Interviewer: The target is a Halobacterial output domain-containing protein from Halobacteriales: MYEYELDDDEPPSEGIPMVVAAVEDCSLTEMTQLGKRIDPDALNRLLEEAPDDEMRVRFRYSGYGVSVTCDEVRVDEAPADFP

The starting antibody Fv, numbered sequentially along each chain, is: VH: QVQLKESGPGLVQPSQTLSLTCTVSGFSLTDAGVNWVRQATGRGLEWMGGVRAKGRIKYNSALKSRLTITRDTSKSQVFLKMHSLQSEDTATYYCARIPSQIIPSITGMDAWGQGTTVTVSS VL: DIQMTQSPASLSASLGETVTIECRASEDISGYLAWYQQKPGKSPQLLIYNANSLFTGVPSRFSGSGSGTQYSLKINSLQSEDVASYFCQHNDRYPWTFGGGTKLELK

Predicted starting complex, target first:
């Protein structure tokens, strides 16, 4: 597990690929685009409008389980049956 | 050598404001969050709120209307103010650390102060 | 708010026994669970984080397991120094909440 605190002006959609790339020790250009898994602009708007950590969005990305709020990105190993 | 120490008054009167200080050493407040947790005698633990390494402040919604948490990173201090004290606020108050910027992350409070007992009585 | 329910509230066991303490969350907390030990007159101390990760310096007779809403702390080969209260705590979302505690005593 890795938990990354977002900066105040850092969109969650930009933090997610960066955190996963750091965990995989690879470049961002080698990563699957986030937009293929979830709409990044919709994600950012949804989390921006949610109070604090009342909303947490969970999805699978690049073989990892991703959990994100307006304040943080968490990256975990996805379940064994992850497609 | 990570240490946290709570300080403040042991006895306060109802309706007054509690002011507590957590003084830390062995780490920078920019590298870890500090949280306030209280425990009434013979009761469970209650997370009150905290400040994260990047300075975001989070409150337990049950206490938010009367609770203020701040910090001074240059003095290695975290502060708690809680107004409108009642007898139910009699408890031991702890400050505790959650380290940040570490892989794998420790998602638990890995260092605690010794606690300071606050009694609310007339 | 997520409610954390521990069972049992108190437990008596003999040296060398294996004990299990249960913790149930009212909603899925995805393994964001910690276990703390509080010895009489002392502050809580971290035992387990991320549901099953042993904190540095904690004896290997302690282990954590579970997922979703159901979690357990297991103590193998109980020692006298294990007399304490034990608390689970989730940090999946705010507010963070603790279980009501389990007081462990020796027979």
């Amino acid at each position: 597990m890795y938990e990354y605190e977002l900066d105040d002006d850092e969109p969650p959609s930009e933090g997610i690929p960066m955190v996963v790339a750091a965990v995989e020790d690879c470049s961002l250009t080698e990563m699957t685009q986030l937009g293929k898994r979830i709409d990044p602009d919709a994600l950012n708007r949804l989390l921006e409008e949610a109070p604090d950590d009342e909303m947490r969005v969970r999805f699978r990305y690049s073989g990892y389980g991703v959990s994100v709020t307006c304040d943080e990105v968490r990256v975990d190993e996805a379940p064994a049956d992850f497609p | 050598q990570v240490q946290l120490k709570e300080s403040g008054p042991g006895l306060v009167q109802p309706s007054q404001t509690l002011s507590l200080t957590c003084t830390v050493s062995g780490f920078s407040l920019t590298d870890a969050g500090v949280n306030w947790v209280r425990q009434a005698t013979g009761r469970g633990l209650e997370w009150m709120g905290g400040v994260r390494a990047k300075g975001r402040i989070k409150y337990n919604s049950a206490l938010k209307s009367r609770l203020t948490i701040t910090r001074d990173t240059s003095k290695s201090q975290v502060f708690l103010k809680m107004h409108s004290l009642q007898s139910e606020d009699t408890a031991t108050y702890y400050c505790a650390r959650i380290p940040s910027q570490i892989i794998p992350s420790i998602t638990g409070m890995d260092a605690w102060g010794q606690g300071t007992t606050v009694t609310v009585s007339s | 708010d997520i409610q954390m329910t521990q069972s049992p509230a108190s437990l008596s066991a003999s040296l060398g026994e294996t004990v299990t303490i249960e913790c149930r969350a009212s909603e899925d907390i995805s393994g964001y669970l910690a276990w703390y030990q509080q010895k009489p007159g002392k502050s809580p101390q971290l035992l387990i984080y991320n549901a099953n990760s042993l904190f540095t310096g904690v004896p290997s007779r302690f282990s954590g397991s579970g997922s979703g809403t159901q979690y357990s702390l297991k103590i193998n080969s109980l020692q006298s120094e294990d007399v304490a209260s034990y608390f689970c705590q989730h940090n999946d979302r705010y507010p963070w909440t603790f279980g009501g505690g389990t007081k462990l005593e020796l027979k």

Designer: All structures and binding outcomes here come from computation, not measurement.

Interviewer: The first candidate is light S30F, in CDR-L1, where serine hydrogen-bonds to target R58. What happens?

Designer: Predicted binding is improved, making this the baseline. The ring lies against target R58 and F82, and that broader contact probably outweighs the lost hydrogen bond.

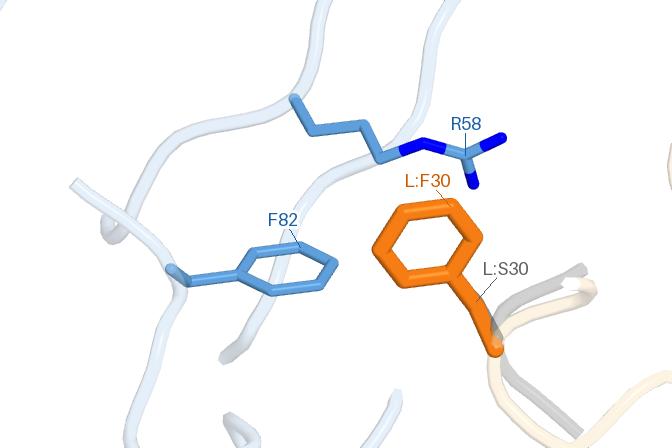
Light S30F beside target R58 and F82, with old side chains gray, new ones orange and target residues blue. These views use one predicted model apiece and draw its polar contacts as dashes; a bond that most other predictions lack is treated as absent in the text.

Interviewer: What about heavy Q101H/S105I with light D92A?

Designer: In CDR-H3, heavy Q101 touches target Y2, Y4 and E5, while heavy S105 holds M1 through E3. Light D92 pairs with target R58. Predicted affinity is far lower. No reliable complex emerges, so the cause is unclear.

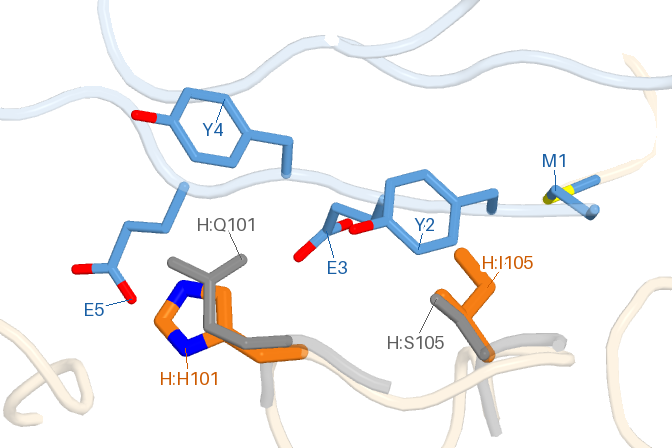
Heavy Q101H/S105I near target M1 through E5.

Interviewer: And heavy Q101L/S105R with light N50Y/R93K?

Designer: Besides those heavy positions, this changes light N50, which grazes target M1, and light R93, near the like-charged target R58. Predicted binding is greatly reduced. Heavy R105 pairs with target E3 and light Y50 reaches D76, but the hydrogen bonds from heavy 101 and the one to E3's backbone vanish, perhaps costing more.

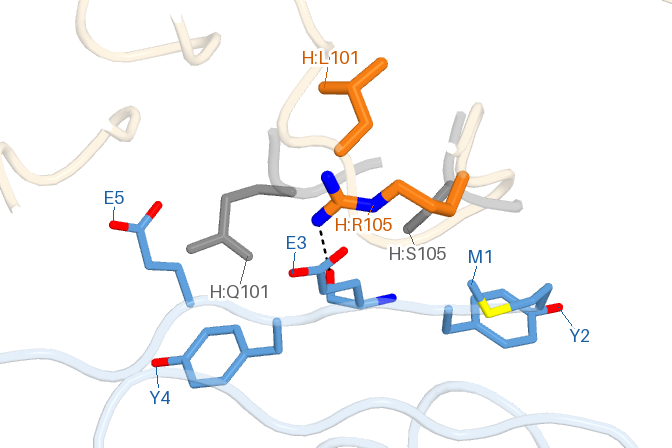
Heavy Q101L/S105R near target M1 through E5.

Interviewer: Can light F30L replace the ring against target R58 and F82?

Designer: Predicted affinity decreases. Leucine touches the same residues, so a flat aromatic face may simply fit them better.

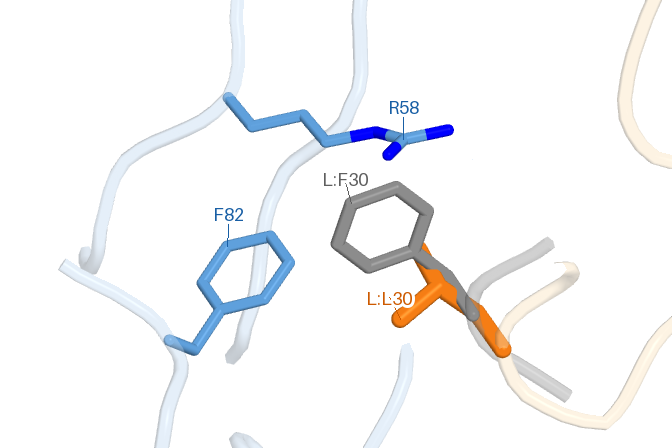
Light F30L beside target R58 and F82.

Interviewer: Suppose heavy Q101E/S105T, along the target's first residues, comes with light F30E, at that same ring.

Designer: The combination is predicted to be very harmful. Heavy T105 preserves serine's contacts, but heavy E101 loses its hydrogen bonds and light E30 leaves target F82. Either loss could contribute.

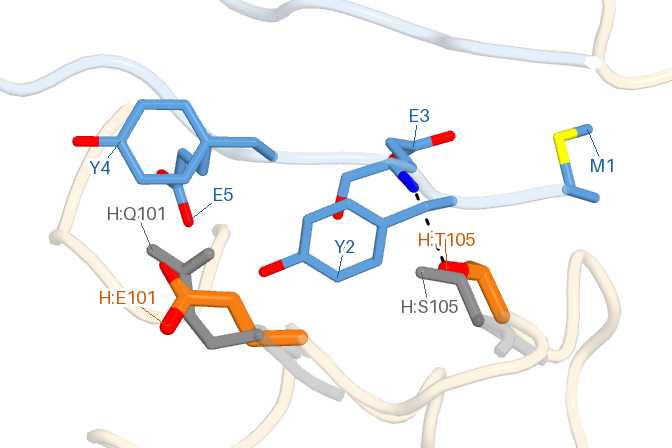
Heavy Q101E/S105T near target M1 through E5.

Interviewer: How does light Y32R fare, given that the tyrosine rests on target R74?

Designer: Predicted binding is essentially unchanged, and the baseline stays. Arginine forms a salt bridge with target E3 but sits near the positive R74, so attraction and repulsion may cancel.

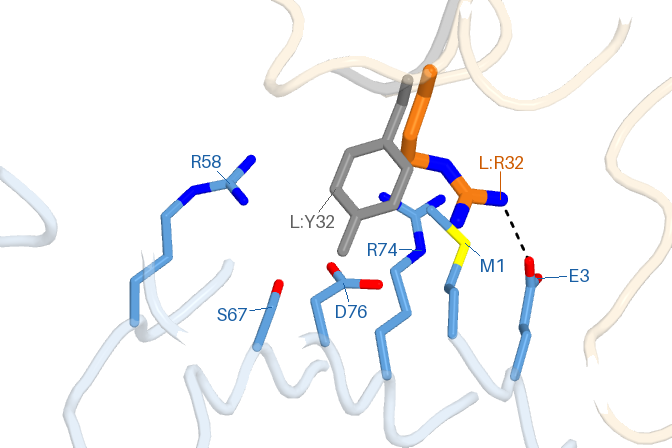
Light Y32R among target M1, E3, R74 and D76.

Interviewer: What does heavy K54T/R56K/S105F do?

Designer: In CDR-H2, heavy K54 grips target E5 and D7, and heavy R56 pairs with E5, D8 and D71. Heavy S105 bonds to target E3's backbone. Predicted affinity falls sharply. Threonine hardly reaches the target, lysine keeps only the D71 salt bridge, and phenylalanine loses the E3 bond. This acidic patch probably needs its positive partners.

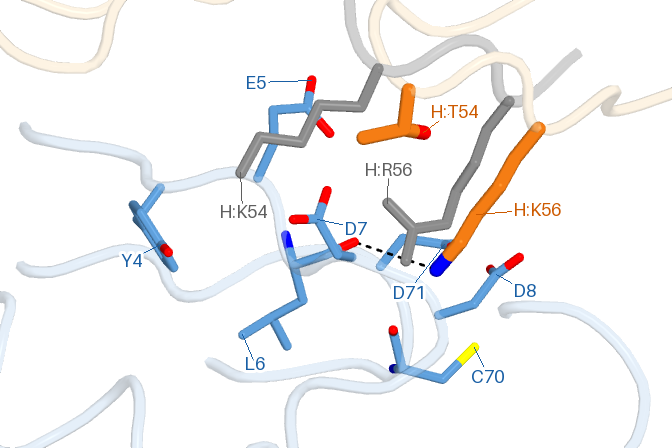
Heavy K54T/R56K near target E5, D7, D8 and D71.

Interviewer: And heavy R52Y/K54G/I102L/P104F?

Designer: Heavy R52 pairs with target E3 and E72, and heavy K54 with D7. Heavy I102 and P104 only brush target Y2 and M1, respectively. Predicted binding is much reduced, with no dependable placement for the antibody. Removing positive charges is a plausible cause.

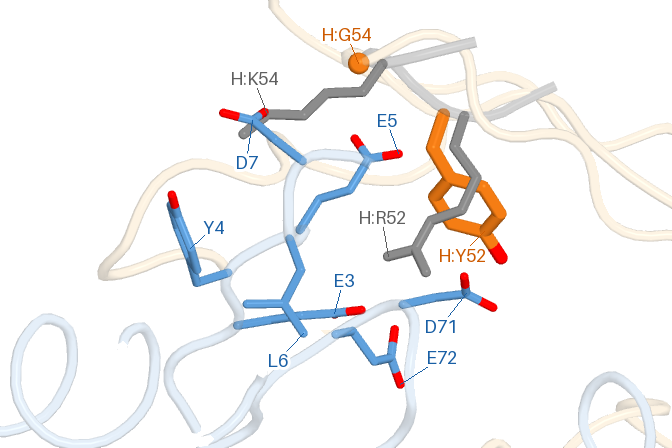
Heavy R52Y/K54G near target E3, E5, D7 and E72.

Interviewer: Heavy Q101E/S105T returns, now with light N50D/Y94R. What do the light residues touch beforehand?

Designer: Light N50 skims target M1, and light Y94, in CDR-L3, skims D53. Predicted affinity increases, and all four mutations enter the baseline. Light R94 forms a salt bridge with target E54, while light D50 rests on M1. Another positive charge facing acidic residues is a likely benefit, though untested alone. The heavy pair is evidently tolerable here, which casts suspicion on light F30E earlier.

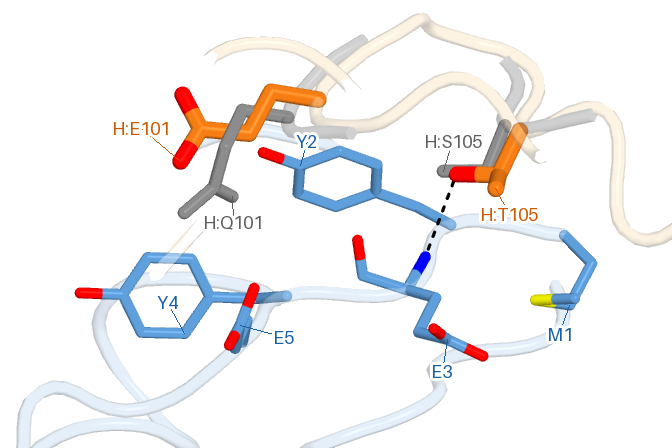
Heavy Q101E/S105T near target M1 through E5.

Interviewer: Where does light F30E/D50N/D92Y/R94Y lead?

Designer: Light F30 covers target R58 and F82, light D50 touches M1, light D92 pairs with R56 and R58, and light R94 with E54. Predicted affinity is much lower. Light E30 gains a salt bridge to target R58, apparently too little to replace the ring and the charge pairs at light 92 and 94.

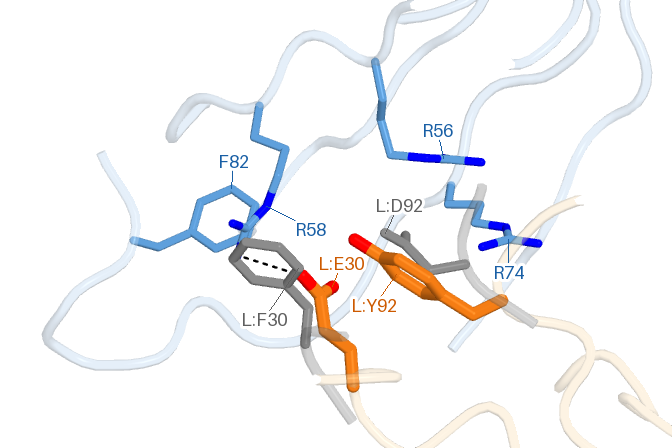
Light F30E/D92Y near target R56, R58, R74 and F82.

Interviewer: Light G31 has no stable contact with the target. Does light G31D matter?

Designer: It is predicted to be harmful. Aspartate finds no lasting partner either, so the contacts don't explain the result.

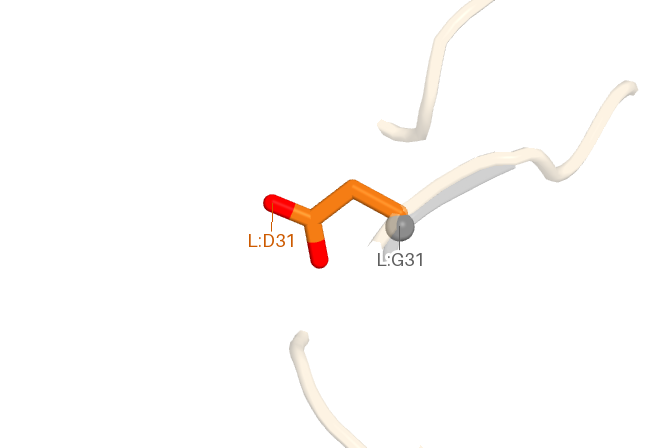
Light G31D, with no target residue close enough to draw.

Interviewer: How about heavy R56H/E101W/P104W?

Designer: Heavy R56 forms salt bridges with target E5 and D8, while heavy E101 and P104 graze Y2 and M1, respectively. Predicted binding is reduced. Heavy W104 meets target Y2, and heavy W101 finds no partner. The mostly neutral histidine offers hydrogen bonds in place of salt bridges, probably a poor exchange.

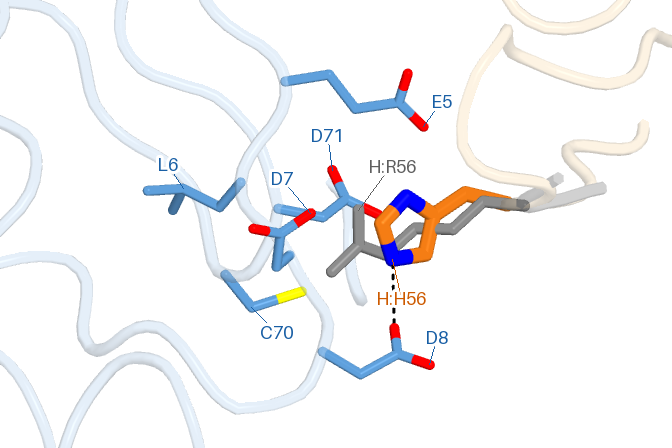
Heavy R56H near target E5, D8 and D71.

Interviewer: Consider light D28H/Y32A/D50N.

Designer: Light D28 has no settled contact, light Y32 touches target M1, R74 and D76, and light D50 touches M1. Predicted affinity is higher, giving a new baseline. Light H28 hydrogen-bonds to target D81, and heavy I102 settles against Y2 and Y4, while light 32 and 50 largely withdraw. Shedding negative charges may suit this acidic target, but no single mutation can take the credit.

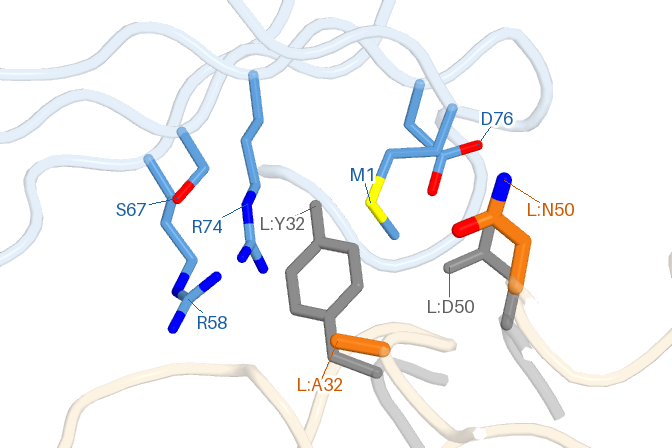
Light Y32A/D50N near target M1, R74 and D76.

Interviewer: What follows from heavy T105F with light N50H/R94L?

Designer: Heavy T105 bonds to target E3's backbone, light N50 brushes M1, and light R94 pairs with E54 and E72. Predicted affinity drops steeply. Light H50 reaches target D76, but the backbone bond and those salt bridges disappear, which likely matters more.

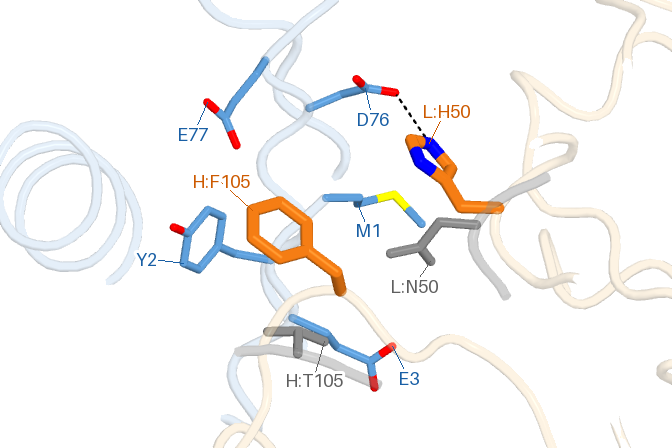
Heavy T105F and light N50H near target M1, Y2, E3 and D76.

Interviewer: On this baseline, light G31 just grazes target M1. What does light G31D do here?

Designer: It is predicted to be harmless, though no gain, so glycine stays. Aspartate sits near the like-charged target D76, with no favorable partner.

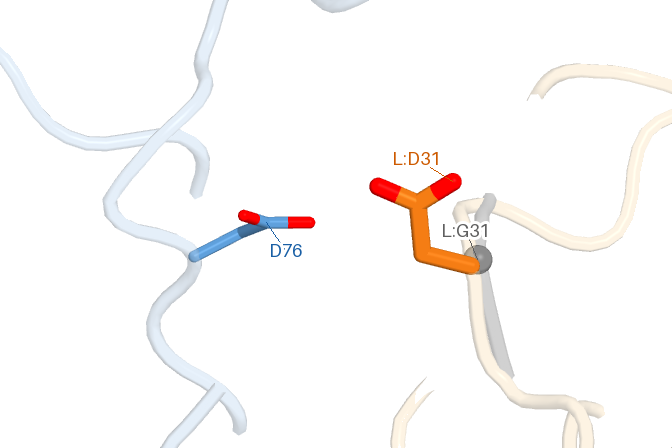
Light G31D near target D76.

Interviewer: And heavy R56H with light F30I/R93Y/R94D?

Designer: Heavy R56 pairs with target E5, D8 and D71. Light F30 covers target R58, D81 and F82, light R93 skims E54 and R56, and light R94 pairs with E54 and E72. Together the mutations are predicted to be very harmful. Histidine loses the salt bridges, isoleucine misses D81, and light 93 and 94 disengage. Lost charge pairing is the likely explanation.

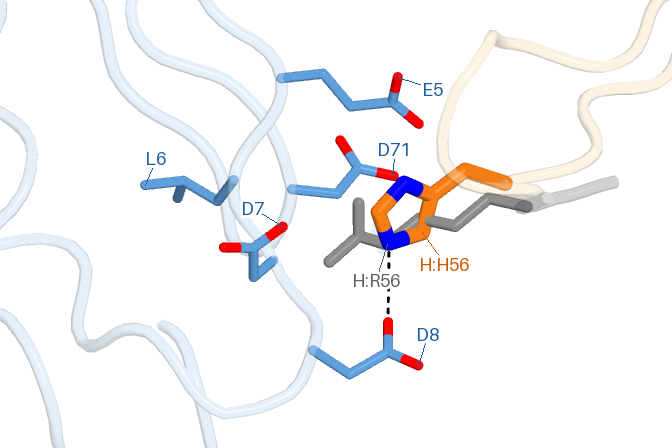
Heavy R56H near target E5, D8 and D71.

Interviewer: What of heavy R52L with light N50G/D92R/R93Q?

Designer: Heavy R52 pairs with target E3, E5, D71 and E72, and light D92 with R58. Light N50 and R93 make only glancing contact. Predicted binding is severely reduced, and the complex cannot be modelled convincingly. Removing a central positive charge while placing arginine near the target's arginines could explain it.

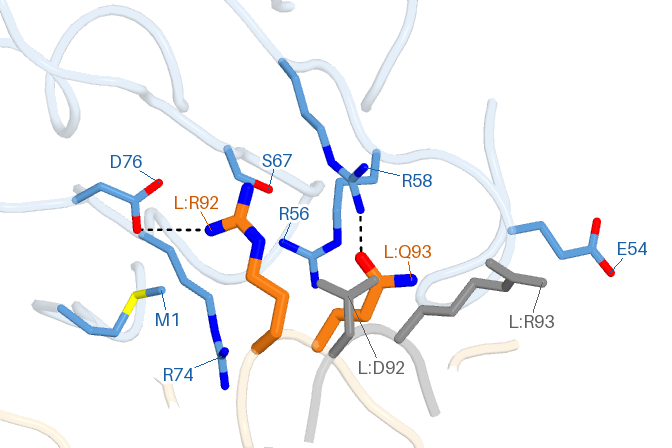
Light D92R/R93Q near target E54, R56, R58 and R74.

Interviewer: Light H28D/F30S/R94Y restores starting residues where the baseline contacts target D81, R58, F82, E54 and E72. With what result?

Designer: Predicted affinity is far lower. Light D28 disengages, light S30 only hydrogen-bonds to target R58, and light Y94 rests on D53 without a salt bridge. The replaced residues seem to matter as a group.

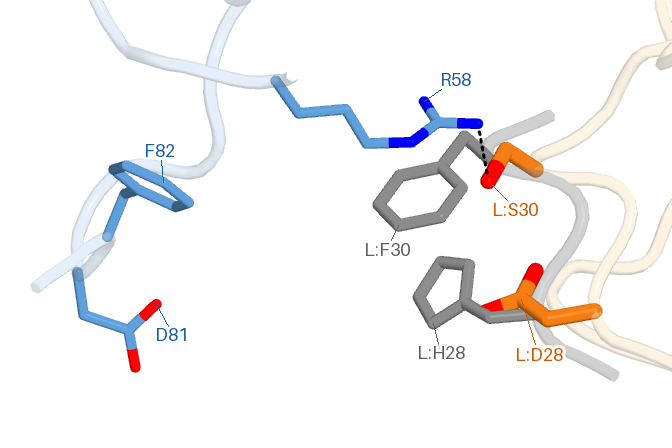
Light H28D/F30S near target R58, D81 and F82.

Interviewer: Which design is best overall?

Designer: The baseline carrying heavy Q101E/S105T and light D28H/S30F/Y32A/Y94R. Its predicted affinity is far higher than the start's, and its interface is modelled with confidence: VH: QVQLKESGPGLVQPSQTLSLTCTVSGFSLTDAGVNWVRQATGRGLEWMGGVRAKGRIKYNSALKSRLTITRDTSKSQVFLKMHSLQSEDTATYYCARIPSEIIPTITGMDAWGQGTTVTVSS VL: DIQMTQSPASLSASLGETVTIECRASEHIFGALAWYQQKPGKSPQLLIYNANSLFTGVPSRFSGSGSGTQYSLKINSLQSEDVASYFCQHNDRRPWTFGGGTKLELK

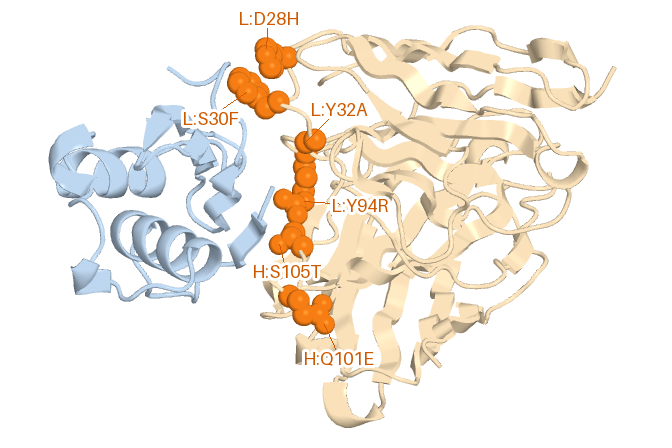
The final complex, with the target pale blue, the binder pale orange and side chains differing from the start as orange spheres.

Interviewer: What does this target want from a binder?

Designer: The predictions favor positive side chains facing its acidic surface. Heavy R52, K54, R56 and K58, together with light R94, engage target E3, E5, D7, D8, D53, E54, D71 and E72. The basic patch at target R56 and R58 suits aspartate at light 92, while light N91 bonds to target R74 through its own backbone.

They also favor an aromatic ring at light 30 against target R58 and F82, a hydrogen-bonding histidine at light 28 beside target D81, and hydrophobic heavy I102 and I103 on target Y2. Heavy 105 suits a small hydroxyl side chain that bonds to target E3's backbone.

They argue against replacing the ring, putting bulk at heavy 105, or giving up the paired charges, although those last two lessons rest on combined mutations.